The target was a DUF86 domain-containing protein: MKTTEKDVLHIVAIVRALHDAQRFLGGLSSEEFAENDEKQNAVAMAIARAGEHVKKLSKEFRESDSGVPWRGVSGMRDWIAHDYDGLDFDRLYYAVTHEVPQVLTTLQPYVEKQARVRLTKKDPFDVPRI

The starting antibody Fv, with its heavy chain (HC) and light chain (LC) each numbered sequentially, was: VH: QVQLQESGPGLVKPSETLSLTCTVSGFDVRKRLSHWVRQAPGKGLEWLGVINYRGKPNYNTPFTSRLTISVDTSKNQFSLKLSSVTAADTAVYYCARQVPIELDHWGQGTLVTVSS VL: EIVLTQSPDFQSVTPKEKVTITCRASQSVNDYLHWYQQKPDQSPKLLIKHATTLESGIPSRFSGSGSGTDFTLTINSLEAEDAATYYCQQSKDYPVTFGQGTKLEIK

Modelled complex:
Amino acid sequence: MKTTEKDVLHIVAIVRALHDAQRFLGGLSSEEFAENDEKQNAVAMAIARAGEHVKKLSKEFRESDSGVPWRGVSGMRDWIAHDYDGLDFDRLYYAVTHEVPQVLTTLQPYVEKQARVRLTKKDPFDVPRI
Amino acid sequence: QVQLQESGPGLVKPSETLSLTCTVSGFDVRKRLSHWVRQAPGKGLEWLGVINYRGKPNYNTPFTSRLTISVDTSKNQFSLKLSSVTAADTAVYYCARQVPIELDHWGQGTLVTVSS
Amino acid sequence: EIVLTQSPDFQSVTPKEKVTITCRASQSVNDYLHWYQQKPDQSPKLLIKHATTLESGIPSRFSGSGSGTDFTLTINSLEAEDAATYYCQQSKDYPVTFGQGTKLEIK
């Protein structure tokens, strides 16, 4: 077994955050993105959220031969968190437009696995709100 | 039309400061990464540094104590100052734009000779 | 710092022949590797970006391949105008680095 149930939940969060990064970028060109600080901030935050969940993946899964550049994603989160003034928004644009689609494709089977597990299992701690 | 043009003195005396300006058109210097690269006669390309959107530079390690890269947004220019020059600093100096991660446009280059 | 080592340093090639130039990175640069052509007394010109993507306006006889640490620039049917020095460059990490260059001459 190479993937835990906790890993799958983090992968779902990663996929959601990466889809948000794409949605926030929208159809902007790199020049339009470079001129739009609201989009820059939104995209940066979405990527940082993805990188935070990458850090929570098990060591075994991150070291598996999945083809996902986990260190690149978590490294971008560290750059955003610790040196936002030095952030290269052109590199961020490149990551969202060229790298994120490949990561999402690689992660899709795990998202489908989580959807099937949710349909066949109930969370014993799911308590209705009043 | 994206264009970059280097300018400055072609001759600098040893121990003085080399100062160059890159004038750009077709993009905003504050919205793109702008690089300086040099090439000593008959030698390869040597990256000097870059300045980012917020005016924060990154310098190649050998130059961190001597190199200053800055921007003048009112003139759409960025500049290079290299202090305490020697004959080893004789080179053609290029400015270049990064988009998104490659240097897609380069200036024509300007030769700076360090000589007494 | 990521060192890029090109091979060969120099190559003399007959027109119409295929030319292969390699670039090896000291650690993975993913696809953050670019190729430039520099003719005598000219500035570098971008040929290939992101390891494999041909820049607009560059002849289709040029192609790039590889990822990670091993990259290749190929000129398929060399022309006289291709005599130049070729450089690889990585944009993965600072400092930005270039290969030492490959000088290409036509016999």

All structures and binding outcomes here were predicted by computation, and none was measured.

## Candidate 1: LC H50L

Under LC H50L, predicted affinity went down. The CDR-L2 histidine had rested against target Y94, and the leucine variant could not be placed reliably. A flat ring may suit that tyrosine better than a branched side chain. The starting sequence remained the working design.

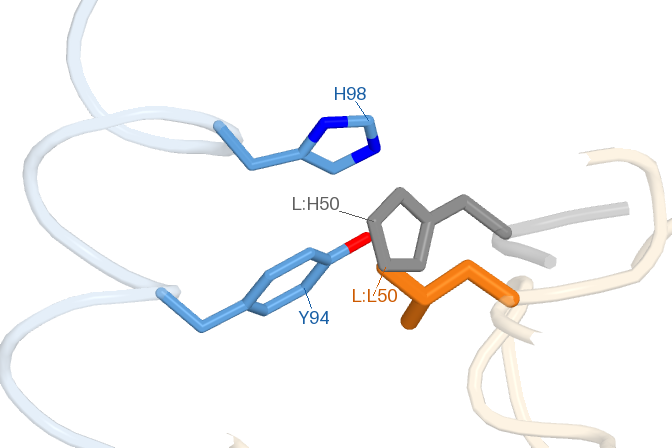
LC H50L near target Y94 and H98, with the old side chain gray, the new one orange and target residues blue. In every panel, a dashed line is a polar contact in that particular model; the text follows the consensus of the predictions, so the two can differ.

## Candidate 2: HC P100L

For HC P100L, the prediction was greatly improved binding. Proline in CDR-H3 had lain against target Y94, whereas leucine met target Y93 and made a backbone hydrogen bond to target D90. Leucine reaches farther and has the backbone NH that proline lacks, and either could have helped. Elsewhere, contacts with target W79 and D85 appeared, while HC R32 lost its hydrogen bond to target S30. The swap was kept.

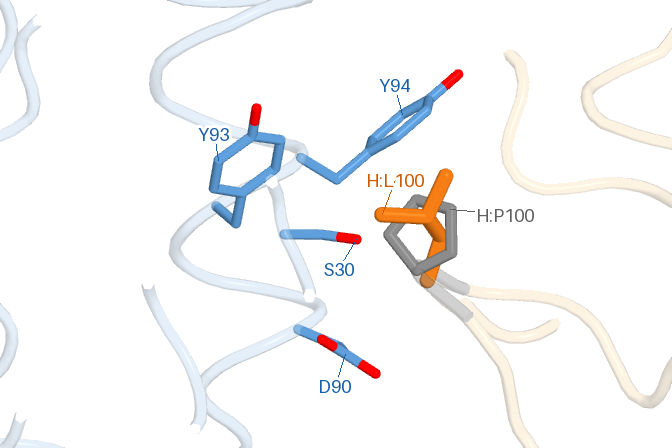
HC P100L with target S30, D90, Y93 and Y94.

## Candidate 3: LC S91E

The computed verdict on LC S91E was strongly detrimental. The CDR-L3 serine had only grazed target R91, and the variant gave no dependable pose. Although glutamate can pair with arginine, there may have been too little room for it. Serine stayed.

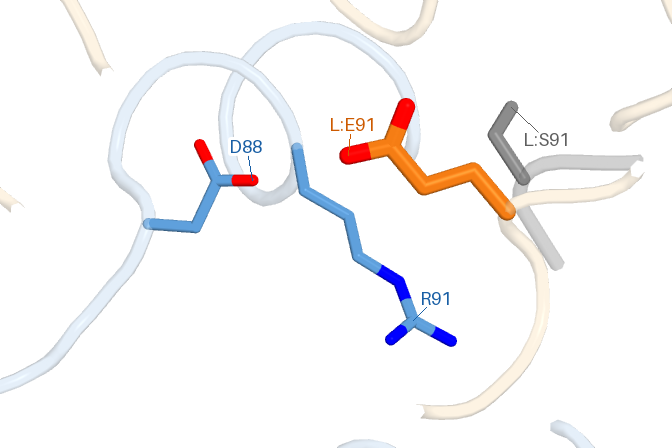
LC S91E with target D88 and R91.

## Candidate 4: LC Y32N

Introduced into the working design, LC Y32N produced no net change in predicted binding. Asparagine preserved the hydrogen bond from CDR-L1 to target E99 but gave up the ring's packing against target Y94 and E99, suggesting that this packing was dispensable. The swap was not adopted.

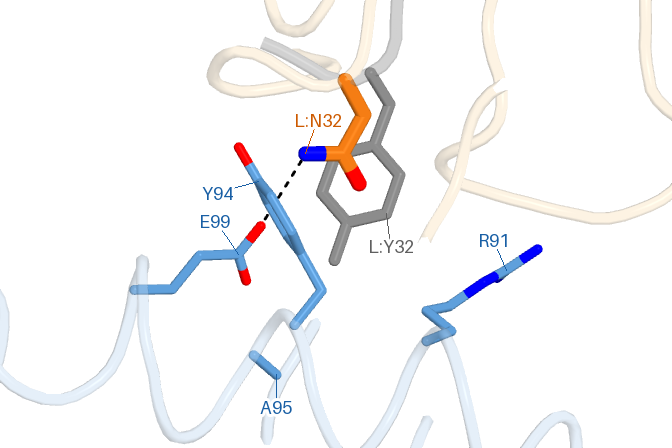
LC Y32N with target R91, Y94 and E99.

## Candidate 5: HC L100W and LC K92Q

The binder was changed by HC L100W and LC K92Q, and a large predicted impairment followed. The leucine had contacted target D90 and Y93, and the lysine's backbone had bonded to target R91. No trustworthy pose emerged for the pair. Tryptophan may have been too bulky, but neither swap was tested alone. Both were dropped.

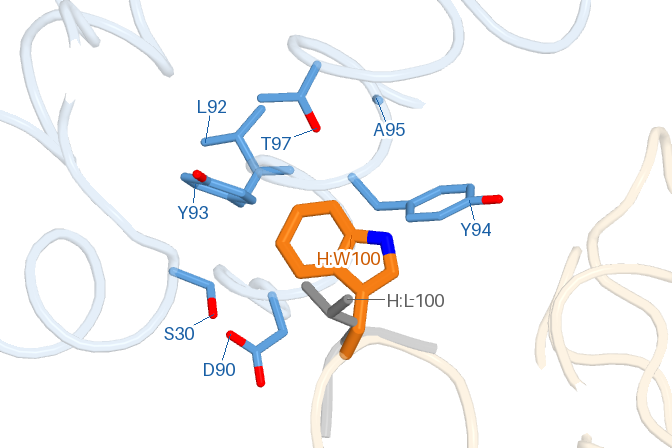
HC L100W, laid onto the earlier design's pose, with target D90, Y93 and Y94.

## Candidate 6: LC K92F

Under LC K92F, predicted affinity went up. This CDR-L3 position retained its backbone hydrogen bond to target R91. Lysine had sat near that arginine in the starting model, so removing a positive charge may have eased repulsion. Contacts also shifted farther away: HC L33 gained packing against target L87 and F89, and HC R54 lost a salt bridge to target D85. The swap joined the working design.

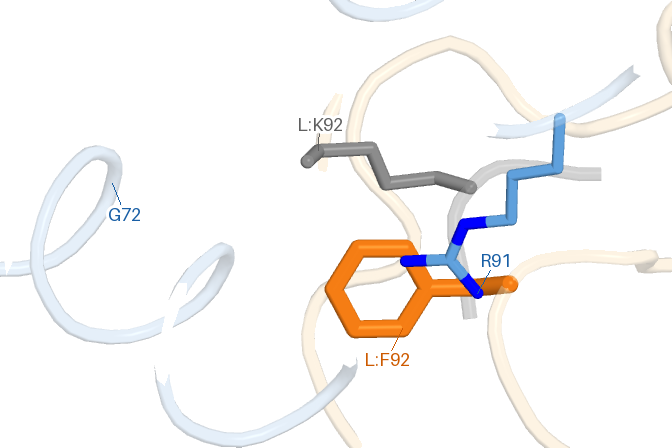
LC K92F with target G72 and R91.

## Candidate 7: HC R32F

For HC R32F, the prediction was greatly weakened binding. The CDR-H1 arginine had formed a hydrogen bond to target S30 and salt bridges to target E31 and D90. The variant could not be positioned with confidence, plausibly because phenylalanine offered this acidic patch neither charge nor hydrogen bonds. Arginine stayed.

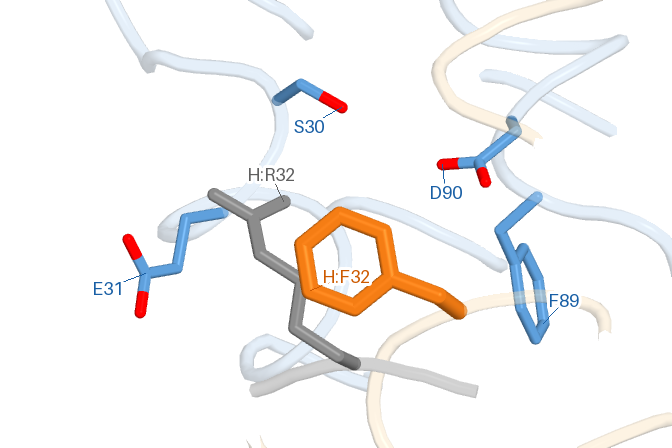
HC R32F with target S30, E31 and D90.

## Candidate 8: HC L33S and HC K56Y

The computed verdict on HC L33S with HC K56Y was beneficial. In CDR-H1, leucine had nestled against target L87, D88 and F89, while serine merely brushed D88. In CDR-H2, tyrosine lay against target D85 as lysine had, but without the salt bridge. Elsewhere, HC K31 gained packing against target A34 and E35, and HC L100 lost its backbone bond to target D90. These mixed changes did not readily explain the gain, and neither swap could be credited alone. Both were carried forward.

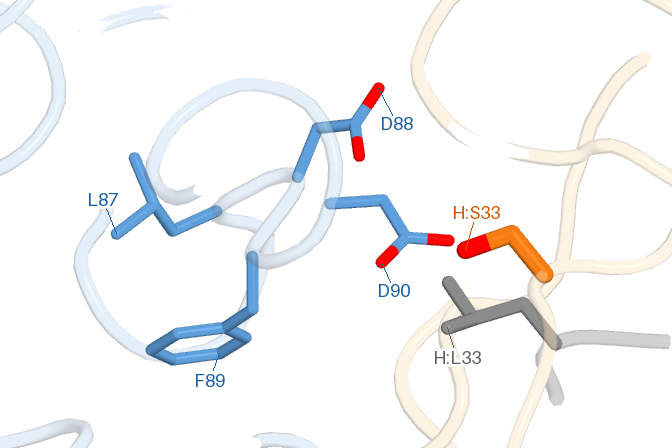
HC L33S with target L87, D88, F89 and D90.

## Candidate 9: HC R32N and HC Y56N

Introduced together, HC R32N and HC Y56N produced a large loss in predicted binding. HC N32 held no stable contact where arginine had engaged target S30, E31 and D90. HC N56 still touched target D85 and added a hydrogen bond to its backbone. Given the HC R32F result, the missing arginine was the likelier cause, though this pair could not prove it. Neither swap was kept.

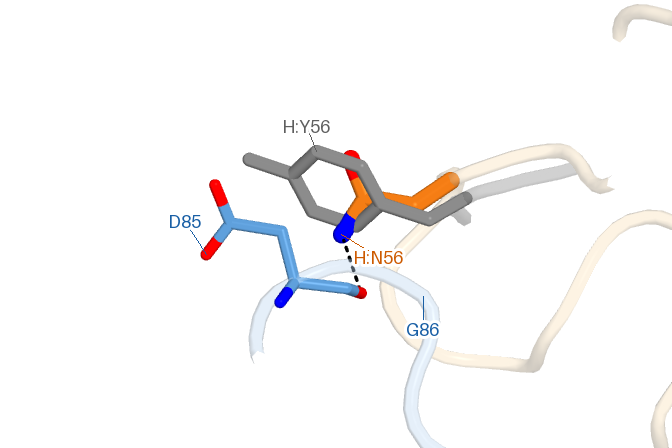
HC Y56N with target D85 and G86.

## Candidate 10: LC D31F

The binder was changed by LC D31F, with no net effect on modelled binding. The CDR-L1 aspartate had hydrogen-bonded to target Y94 while sitting near the like-charged target E99, and phenylalanine only skimmed that tyrosine. The lost bond and the relieved repulsion may have cancelled out. Aspartate remained.

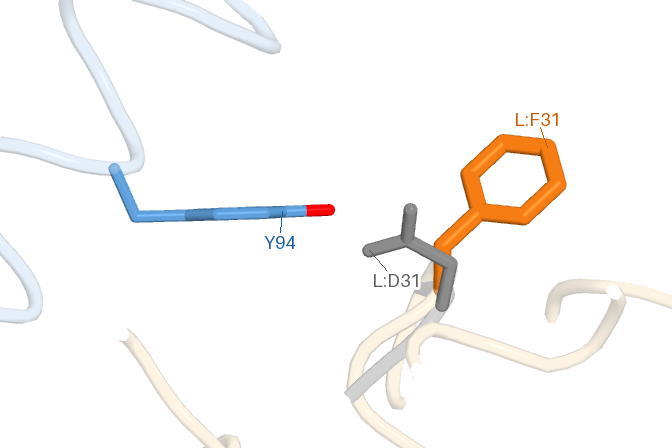
LC D31F with target Y94.

## Candidate 11: HC Y53R and HC L100P

Under HC Y53R and HC L100P, predicted affinity fell. The CDR-H2 tyrosine had pressed against target A34, Q40 and F89; arginine kept the F89 contact and bonded to the A34 backbone. Proline replaced leucine's packing against target Y93 and Y94 with faint contacts to target D90 and Y94. The earlier gain from HC P100L pointed to this reversal as a cause, leaving the arginine's effect unknown. Both were set aside.

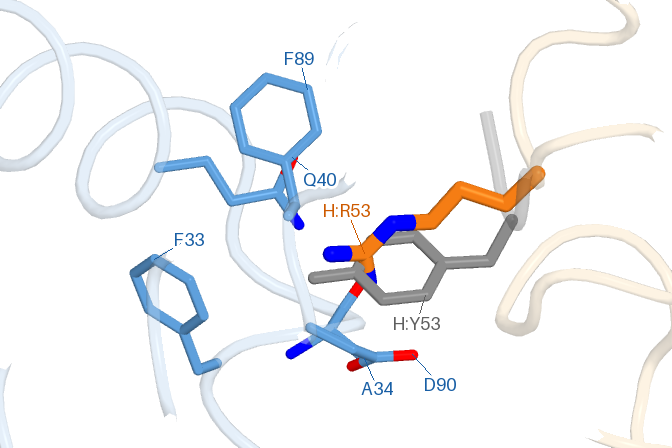
HC Y53R with target A34, Q40 and F89.

## Candidate 12: LC F92Y

For LC F92Y, the prediction was essentially unchanged binding. Phenylalanine by now leaned on target R71 and G72. Tyrosine lost those contacts but kept the backbone bond to target R91, suggesting that either uncharged ring would serve. Phenylalanine stayed.

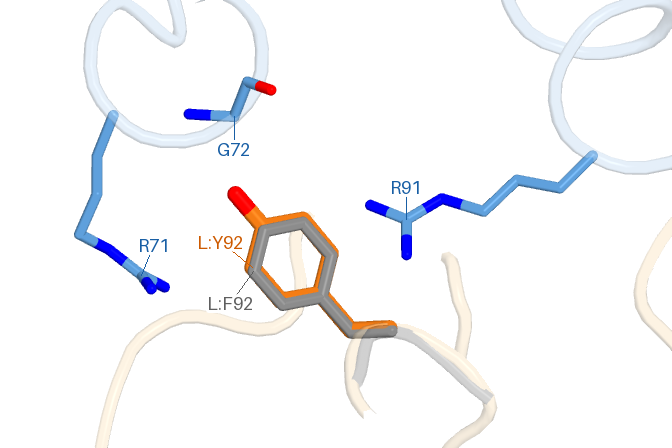
LC F92Y with target R71, G72 and R91.

## Candidate 13: HC L100Y and LC Y94M

The computed verdict on HC L100Y with LC Y94M was inconsequential. HC Y100 covered target Y93 and Y94 as leucine had, and methionine in CDR-L3 took over the contact with target W79. Both sites seemed to accept alternative packing partners. A new salt bridge from LC D93 to target R71 brought no evident advantage, and the working design stood.

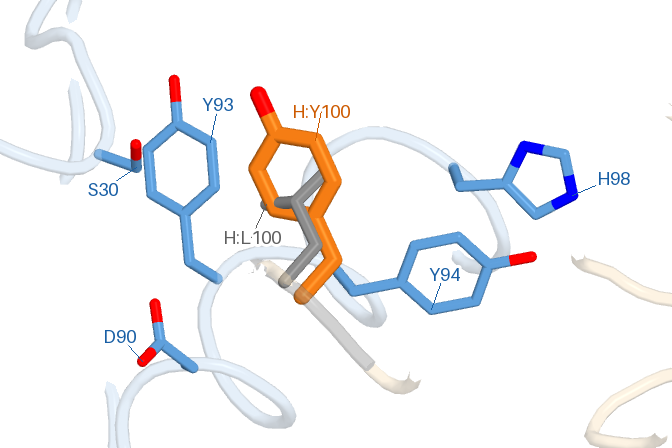
HC L100Y with target D90, Y93 and Y94.

## Candidate 14: HC K31H

Introduced into the working design, HC K31H left predicted binding about the same. The CDR-H1 lysine had lain against target A34 and E35, forming a salt bridge to the latter. Histidine made a hydrogen bond instead and also reached target E31, apparently an even trade. Lysine was retained.

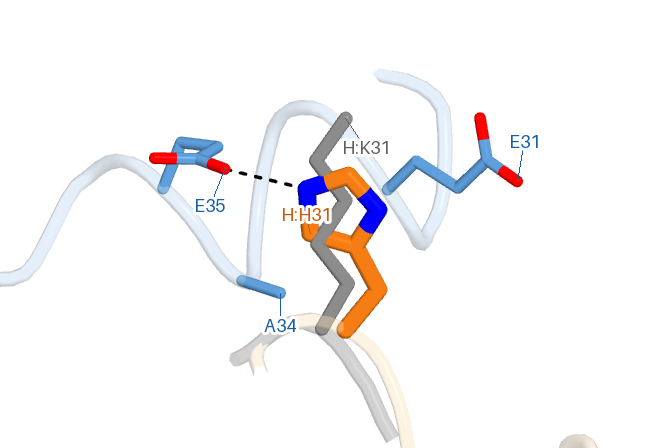
HC K31H with target E31, A34 and E35.

## The final design and what the target favored

The best design carried HC L33S, HC K56Y, HC P100L and LC K92F, and was predicted to bind far better than the start: VH: QVQLQESGPGLVKPSETLSLTCTVSGFDVRKRSSHWVRQAPGKGLEWLGVINYRGYPNYNTPFTSRLTISVDTSKNQFSLKLSSVTAADTAVYYCARQVLIELDHWGQGTLVTVSS VL: EIVLTQSPDFQSVTPKEKVTITCRASQSVNDYLHWYQQKPDQSPKLLIKHATTLESGIPSRFSGSGSGTDFTLTINSLEAEDAATYYCQQSFDYPVTFGQGTKLEIK

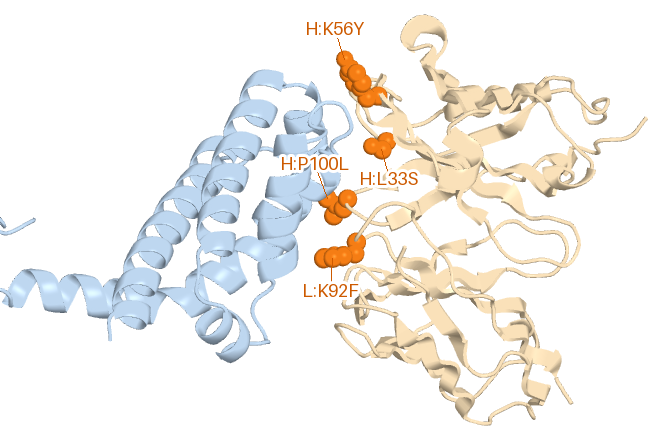
The final complex, with the target pale blue, the binder pale orange and side chains that differ from the start as orange spheres.

The predictions most clearly favored arginine at HC 32, facing target E31 and D90, and a side chain at HC 100 able to pack against target Y93 and Y94. Leucine did this, as did tyrosine in a paired swap. They also favored an uncharged aromatic at LC 92, histidine over leucine at LC 50, and serine at HC 33 together with tyrosine at HC 56. HC 31, LC 31 and LC 32 each tolerated the alternative tried.

The models argued against removing the HC 32 arginine, placing proline at HC 100 or glutamate at LC 91, and combining tryptophan at HC 100 with glutamine at LC 92.